# An antibody Fv against a DUF559 domain-containing protein

Our target is a DUF559 domain-containing protein from Sphingomonadaceae: MPTIRPTNPHARTLRREATDAERALWARVRNRQVDGHKIRFQATLGPYVVDFLCAGKGLAIELDGSQHGEEADRTRTAWLEGQGYRVVRFSNVDVLQNLDGVLEAIRHQLAALPDVHDSPSPNPLPQAGEGF

Our starting Fv, numbered sequentially along each chain, is: VH: EVQLVQSGAEVKKPGSSVKVSCKASGGNFSRSAFSWVRQAPGQGLEWMGVIKAYAGDTNYAQKFQGRVTITADESTSTAYMELSSLRSEDTAVYYCARIEIVDKRALPAYWGQGTLVTVSS VL: NFMLTQPHSVSESPGKTVTISCTRSSGNIGRYFVQWYQQRPGSAPTTVIYENSKRPSGVPDRFSGSIDSSSNSASLTISGLKTEDEADYYCQSNDVNLDVEVFGGGTKLTVL

Here is the predicted structure of the unmutated complex.
């Protein structure tokens, strides 16, 4: 017998806010608008798709809703950092309500990070457990 | 259920353009990337480019930069690939492949059936 | 960009095991996922391995994928070979620009 769970009414609102936040930030970072840096949308890194990536600086930018599990976020962040990426997170609400503040925080991170050349990762990958 | 249906085979003259469609059903179109890959007769798979359907962000293989345009229309759930200035060596089967993002993870690529484009005088 | 190198062809008898290699020319293969596609004659490719070693629903467990960091390579292993496994097999991975995909040259598997 198939199980039908009631639709969580907050889930639709959270998906719409996440989509709106992604659109709002993308409109401001695309086309090298942030100090000339190339920022990619939905970049694949290992088992994860990061919301925004500046590969040239090794910066991963994540937009999170209030419904994310803290353990899943820590595991994701640990993996990305183990690959040499700095991870910064913003809530979808902060993006929607304080986009200029989010952009300034992003600019600060990009300015503080060294350039990453277009060859292999700047750090060797850990030997145990990676990619398996 | 996810499906990808491509437009039918085409015969084109050199110098002309072709636009191949890839209609998606099922899943979330706007949370998908669509890659275009071609295969000349007896040859391997050659990546042409990708579009992130929601953002419209594209990236093209250097070989096709300036000749290929990939677009997506969310209202019809259809991705398109247009190749201009056709030459005989562009004769190939053109595939679309859909990669849907769910919970910040990529699902396995799902491939369309392919579209044969023949370029001959 | 980088290259993915596969043997042009491999053959093996039904019931046996075959391994198809895929060697990455630059960059650490373990940093980026490897996919494997099966293409039977006259058909579109289908995914048989994604994320290095995962099988999509419907792919038999006799298909397995692995990564070897020391040789900078990936492998597709097919055990218990069946005649329907006769196909072309392609590996695929990404370059440092994560929107760019690279395919191996393909391996023709013949089941004798």
């Amino acid at each position: 017998m198939p199980t039908i769970r009631p639709t969580n009414p907050h889930a639709r609102t959270l998906r719409r806010e996440a989509t709106d936040a992604e659109r709002a930030l993308w409109a401001r970072v695309r086309n090298r608008q942030v100090d000339g840096h190339k920022i990619r949308f939905q970049a694949t890194l290992g088992p994860y798709v990061v919301d925004f990536l500046c590969a040239g600086k090794g910066l991963a930018i994540e937009l999170d809703g209030s419904q994310h599990g803290e353990e899943a976020d820590r595991t994701r962040t640990a993996w990305l950092e183990g690959q040499g990426y700095r991870v910064v997170r913003f809530s979808n609400v902060d993006v929607l309500q304080n986009l200029d503040g989010v952009l300034e925080a992003i600019r600060h991170q990009l300015a503080a990070l060294p350039d990453v050349h277009d060859s292999p990762s700047p750090n060797p990958l850990p030997q145990a457990g990676e990619g398996f | 259920e996810v499906q990808l249906v491509q437009s039918g085979a085409e015969v084109k003259k050199p110098g002309s353009s072709v636009k191949v469609s890839c209609k998606a059903s099922g899943g979330n179109f706007s949370r998908s990337a669509f890659s275009w890959v071609r295969q000349a007769p007896g040859q391997g798979l050659e990546w042409m480019g990708v579009i992130k359907a929601y953002a419209g962000d594209t990236n093209y293989a250097q070989k096709f930069q300036g000749r290929v345009t990939i677009t997506a229309d969310e209202s019809t759930s259809t991705a398109y690939m247009e190749l201009s200035s056709l030459r005989s060596e562009d004769t190939a089967v053109y595939y679309c492949a859909r990669i849907e993002i769910v919970d910040k993870r990529a699902l396995p690529a799902y491939w369309g059936q392919g579209t044969l484009v023949t370029v001959s005088s | 960009n980088f290259m993915l190198t596969q043997p042009h062809s491999v053959s093996e008898s039904p019931g046996k095991t075959v391994t198809i290699s895929c060697t990455r020319s630059s960059g650490n293969i373990g940093r980026y996922f490897v996919q494997w596609y099966q293409q039977r004659p006259g058909s579109a490719p289908t995914t048989v391995i994604y994320e290095n070693s995962k099988r999509p629903s419907g792919v038999p467990d006799r298909f397995s994928g692995s990564i070897d960091s020391s040789s900078n390579s990936a492998s597709l292993t097919i055990s218990g070979l069946k005649t329907e496994d006769e196909a072309d097999y392609y590996c695929q991975s990404n370059d440092v620009n994560l929107d760019v995909e690279v395919f191996g040259g393909g391996t023709k598997l013949t089941v004798l």

Nothing here is measured; structures and binding effects alike are computational predictions.

## Heavy CDR3 and the light-chain loops

We begin with heavy p.Lys104Arg and light p.Phe33Tyr, and the modelled interface deteriorates. In the starting design, heavy Lys104 forms salt bridges with target Asp51 and Asp64, while light Phe33 rests against target Gly46 and Pro47. Both replacements look conservative, but the variant cannot be placed reliably on the target, so we cannot say which contacts suffer. The start remains our working design.

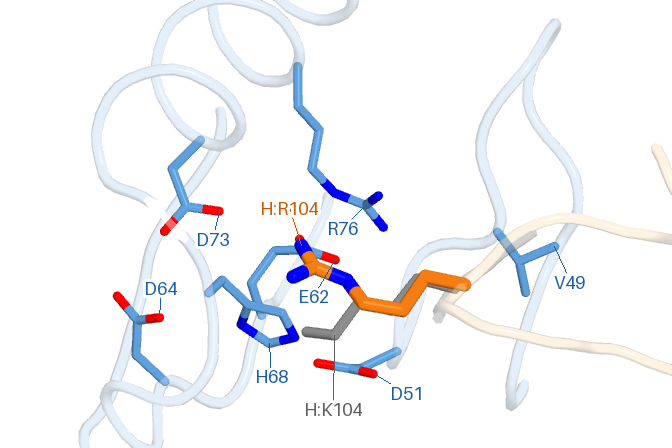
Heavy p.Lys104Arg is shown with the old side chain gray, the new one orange, and target residues, including Asp51, Glu62 and Asp64, blue. These views use one predicted model apiece and draw its polar contacts as dashes; the description keeps to bonds found in a majority of the models.

Next comes light p.Leu98Ser, in CDR3, and the predicted effect is positive. Leucine has no consistent partner, and serine only grazes target Thr44. The pose shifts, but so faint a contact hardly explains the gain. We carry serine forward.

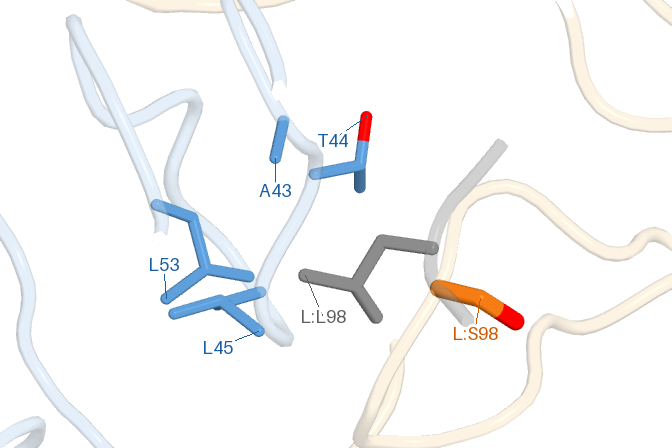
Light p.Leu98Ser appears with target Ala43, Thr44, Leu45 and Leu53.

## Heavy CDR2 and the light-chain contacts

Now take heavy p.Ala55Val with light p.Arg31Lys: the modelled interaction is about as strong as before. Valine, like alanine, lies against target Trp26 and Phe41, while light residue 31 moves from target Gln83 to Tyr85. Elsewhere, heavy Tyr54 gains hydrogen bonds and heavy Asp57 loses a salt bridge, so gains and losses may cancel. We keep neither replacement.

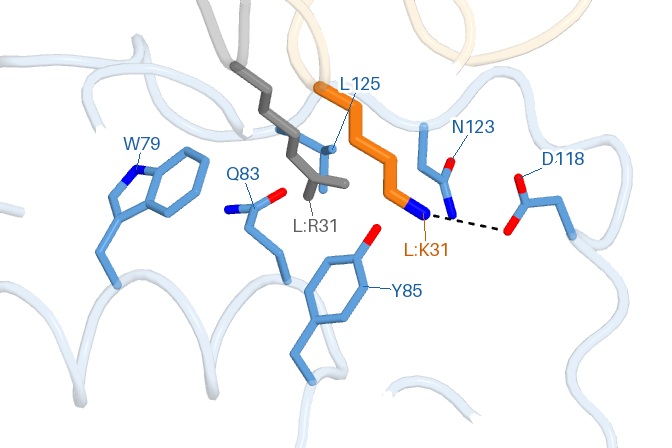
Here is light p.Arg31Lys, with target Trp79, Gln83 and Tyr85.

Together, heavy p.Lys52Tyr and p.Asp57Trp are predicted to destabilize the complex greatly. In the working design, heavy Lys52 hydrogen-bonds to the target backbone at Phe41 and Gln42, and heavy Asp57 pairs with target Lys38 and Arg40. Bulky aromatics plausibly disrupt this polar network, although no dependable pose emerges to show how, and we cannot separate the two effects. Both charged residues stay.

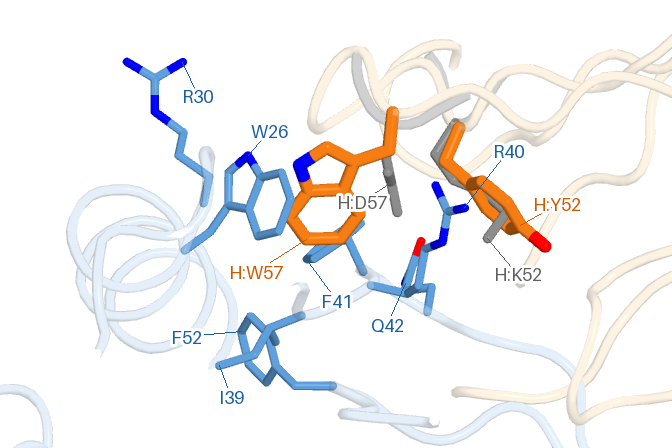
Heavy p.Lys52Tyr and p.Asp57Trp are laid onto the working design's pose, with target Trp26, Arg40, Phe41 and Gln42.

With light p.Asn52Pro and p.Asp99Arg, the predicted effect is neutral. Light position 52 has no lasting target contact either way. Light Asp99 hydrogen-bonds to the backbone of target Thr44, whereas arginine lies against target Arg40, bringing two positive charges together. New contacts in the shifted pose, including light Glu51 against target Pro47, may compensate. The working design stands.

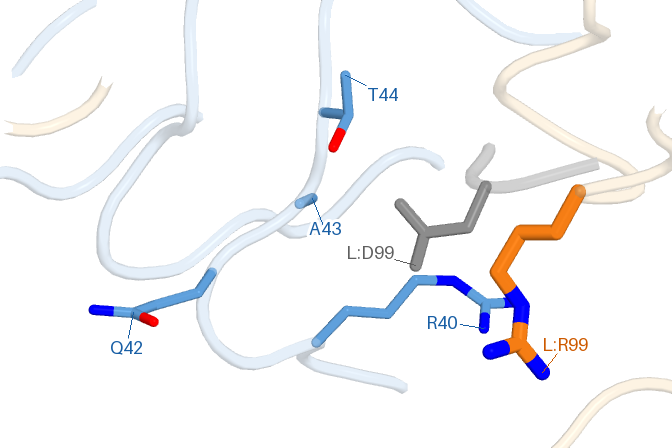
Light p.Asp99Arg is drawn with target Arg40, Gln42 and Thr44.

Light p.Phe33Leu leaves the modelled interface about as good as it was. Leucine retains the contact with target Gly46 but gives up target Pro47, suggesting that an aromatic ring is dispensable here. We continue with phenylalanine.

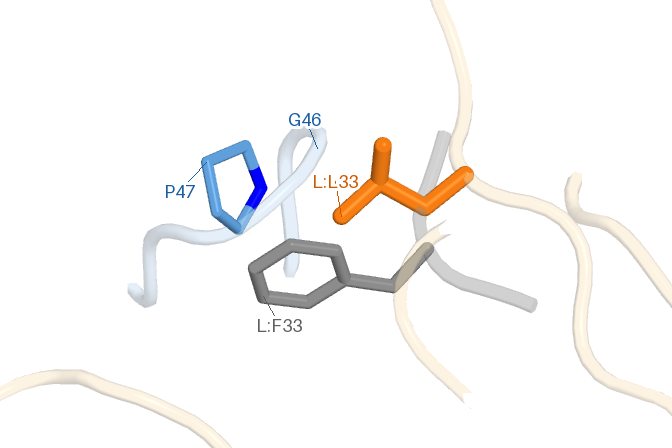
This view shows light p.Phe33Leu with target Gly46 and Pro47.

On its own, heavy p.Ala55Val is predicted to stabilize the complex. The residue still touches target Trp26 and Phe41, and its backbone still hydrogen-bonds to the tryptophan. Valine's extra methyl groups probably fit this aromatic surface more snugly, and heavy Asn59 gains a hydrogen bond to target Arg40 as the pose adjusts. We can now infer that light p.Arg31Lys offset this benefit earlier. Valine joins the working design.

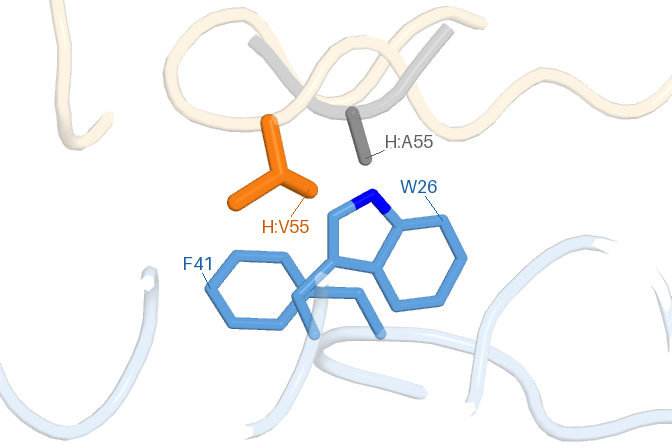
Heavy p.Ala55Val is shown beside target Trp26 and Phe41.

We then combine heavy p.Tyr54Leu with light p.Val96Trp, and the modelled interaction gets much stronger. Leucine gives up tyrosine's hydrogen bonds to target Thr19 and Arg23, yet still touches both, along with target Phe41, and adds target Glu22. A compact hydrophobic side chain may suit this helix face, since even charged residues offer nonpolar stems. Meanwhile, light Trp96 reaches target Ala55, where valine had no regular partner. We cannot divide the credit, and both go forward.

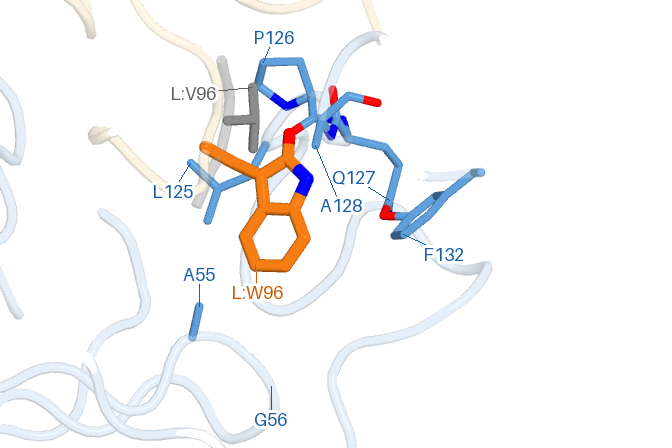
Light p.Val96Trp appears with target Ala55, Gly56, Leu125 and Pro126.

## The heavy chain's polar contacts

Consider heavy p.Arg31Ser, p.Lys52Gln and p.Val55Met together. The predicted effect is strongly negative. Serine loses arginine's salt bridge to target Glu22 and its hydrogen bond to target Thr19. Glutamine holds the target backbone at Gln42 but releases Phe41. Methionine keeps valine's partners and adds target Glu22, yet heavy Leu54 loses part of its helix contact, and heavy Glu74 loses its salt bridge to target Arg23. A looser hold on the helix is a likely cause, though no single replacement can be blamed. We drop all three.

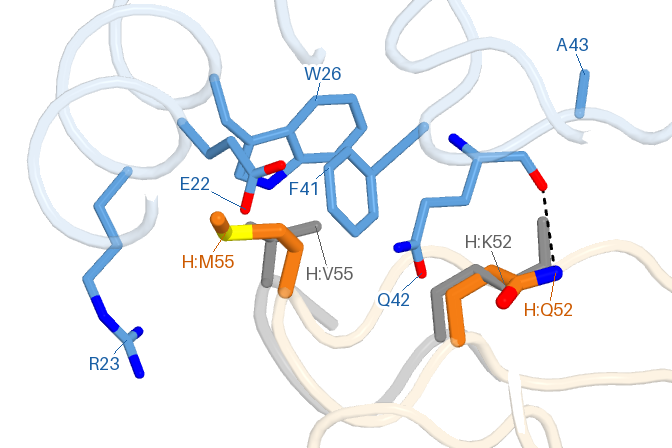
Heavy p.Val55Met and p.Lys52Gln are drawn with target Glu22, Arg23, Trp26, Phe41 and Gln42.

When we introduce heavy p.Asn59Tyr and p.Lys104Trp, the modelled interaction gets weaker. Tyrosine touches target Lys38, forfeiting asparagine's hydrogen bond to target Arg40. Tryptophan preserves the backbone pairing with target Val49 and lies against target His68, Asp73 and Arg76, but cannot reproduce lysine's salt bridges to target Asp51, Glu62 and Asp64. The added bulk apparently fails to repay the lost polar contacts, and the working design is unchanged.

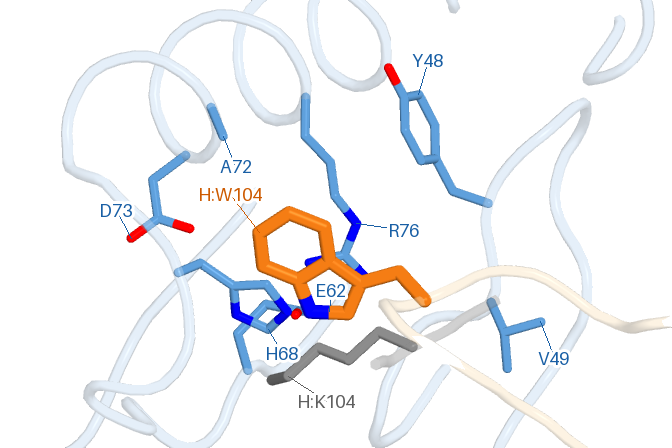
Here is heavy p.Lys104Trp, with target Val49, Glu62, His68, Asp73 and Arg76.

## Light CDR1, light CDR3 and the interface rim

The next variant carries light p.Phe33Ala, p.Trp96Val and p.Ser98Tyr, and the modelled interface improves. Alanine only brushes target Gly46, valine trades target Ala55 for Leu45 and Leu53, and tyrosine loses serine's contacts with target Ala43 and Thr44.

Why might that help? In the shifted pose, light Arg31 forms a hydrogen bond with target Gly46, backbone to backbone, and light Glu51 meets target Pro47. Smaller side chains at light 33 and 96 may let the loops settle more favorably, but the effects are not isolated. All three enter the working design.

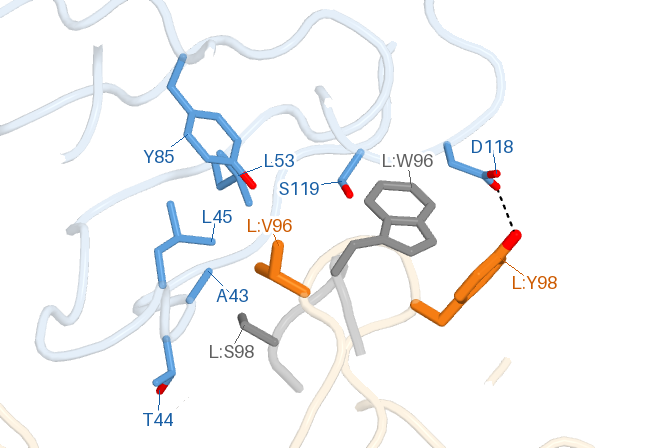
Light p.Trp96Val and p.Ser98Tyr are shown with target Ala43, Thr44, Leu45 and Leu53.

Heavy p.Asp103Met has no appreciable predicted effect. Although it sits next to heavy Lys104, neither side chain engages the target consistently, which probably explains the indifference. Aspartate stays.

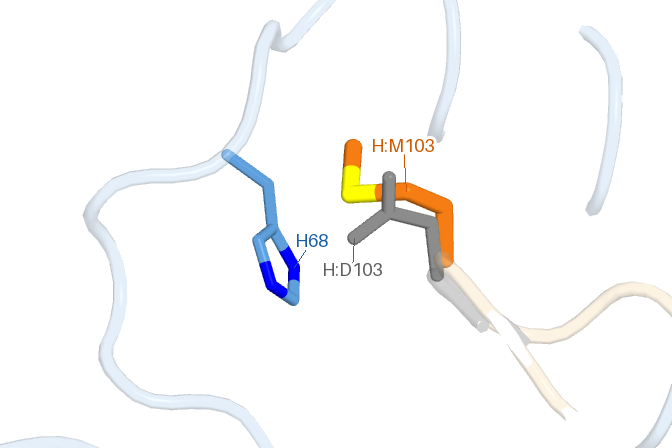
Heavy p.Asp103Met appears with target His68.

Light p.Asn97Phe is predicted neither to stabilize nor to destabilize the complex. Asparagine hydrogen-bonds to target Ser119, whereas phenylalanine lies along target Val116, His117 and Asp118. This looks like an even exchange of a polar bond for surface contact, and we retain asparagine.

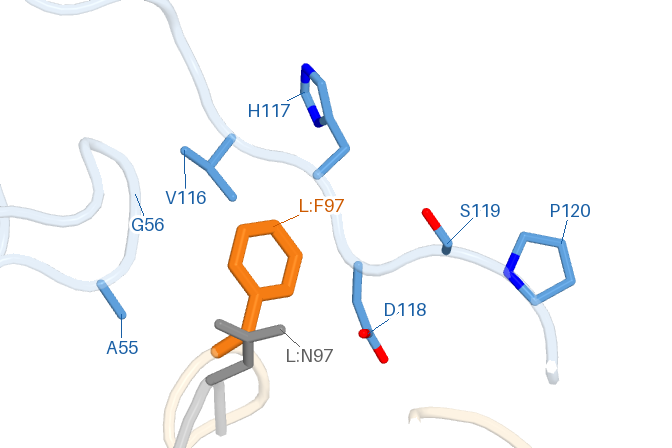
This view shows light p.Asn97Phe with target Val116, His117, Asp118 and Ser119.

After light p.Asn28Asp, the modelled interaction is essentially unchanged. Neither residue maintains contact with the target, so the new charge presumably has little to act on. Light Arg31 gains a hydrogen bond to the backbone of target Gln83, without evident benefit. We leave this replacement out.

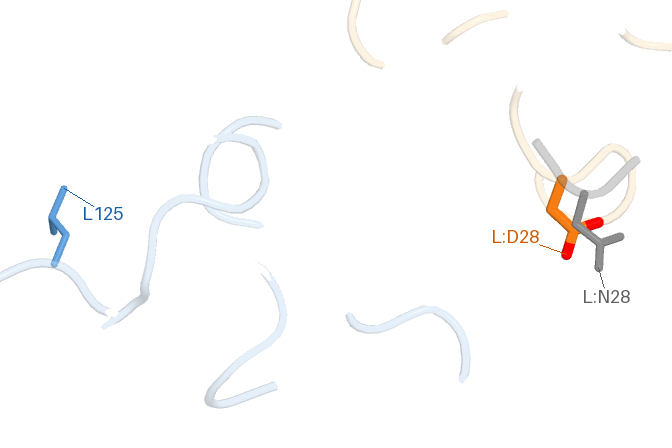
Light p.Asn28Asp is drawn with target Leu125.

## The whole interface

Our best design carries heavy p.Tyr54Leu and p.Ala55Val with light p.Phe33Ala and p.Leu98Tyr. Its interface is confidently modelled, and its predicted interaction is much stronger than the start's.

Here is its sequence: VH: EVQLVQSGAEVKKPGSSVKVSCKASGGNFSRSAFSWVRQAPGQGLEWMGVIKALVGDTNYAQKFQGRVTITADESTSTAYMELSSLRSEDTAVYYCARIEIVDKRALPAYWGQGTLVTVSS VL: NFMLTQPHSVSESPGKTVTISCTRSSGNIGRYAVQWYQQRPGSAPTTVIYENSKRPSGVPDRFSGSIDSSSNSASLTISGLKTEDEADYYCQSNDVNYDVEVFGGGTKLTVL

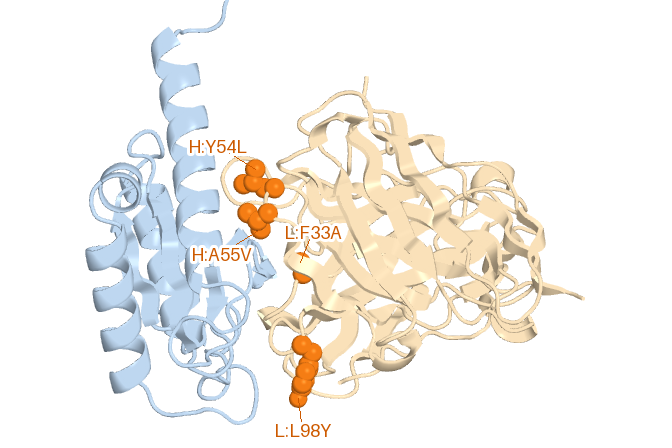
The whole final complex shows the target in pale blue and the binder in pale orange, with side chains that differ from the start as orange spheres.

So what does this target want? The predictions favor moderately sized hydrophobic residues in heavy CDR2, against target Phe41 and the helix bearing Arg23 and Trp26. Heavy Val55 helps by itself, while the support for heavy Leu54 comes from a paired change.

They also favor keeping the polar contacts: heavy Arg31 with target Glu22, heavy Glu74 with target Arg23, heavy Lys52 with the target backbone at Phe41 and Gln42, heavy Asp57 and Asn59 with target Arg40, and heavy Lys104 with target Asp51 and Glu62.

On the light chain, the favored combination is Ala33, Val96 and Tyr98, with the valine against target Leu45 and Leu53 and the backbone of light Arg31 bonded to target Gly46. The replacements tried at heavy 103 and light 28 and 97 offer no predicted gain.

The predictions argue against putting large aromatics at heavy 52, 57, 59 and 104, or stripping the positive charges from heavy 31 and 52. Even arginine at heavy 104 deserves caution. Each warning comes from combined replacements, so it applies more firmly to the polar network than to any one residue.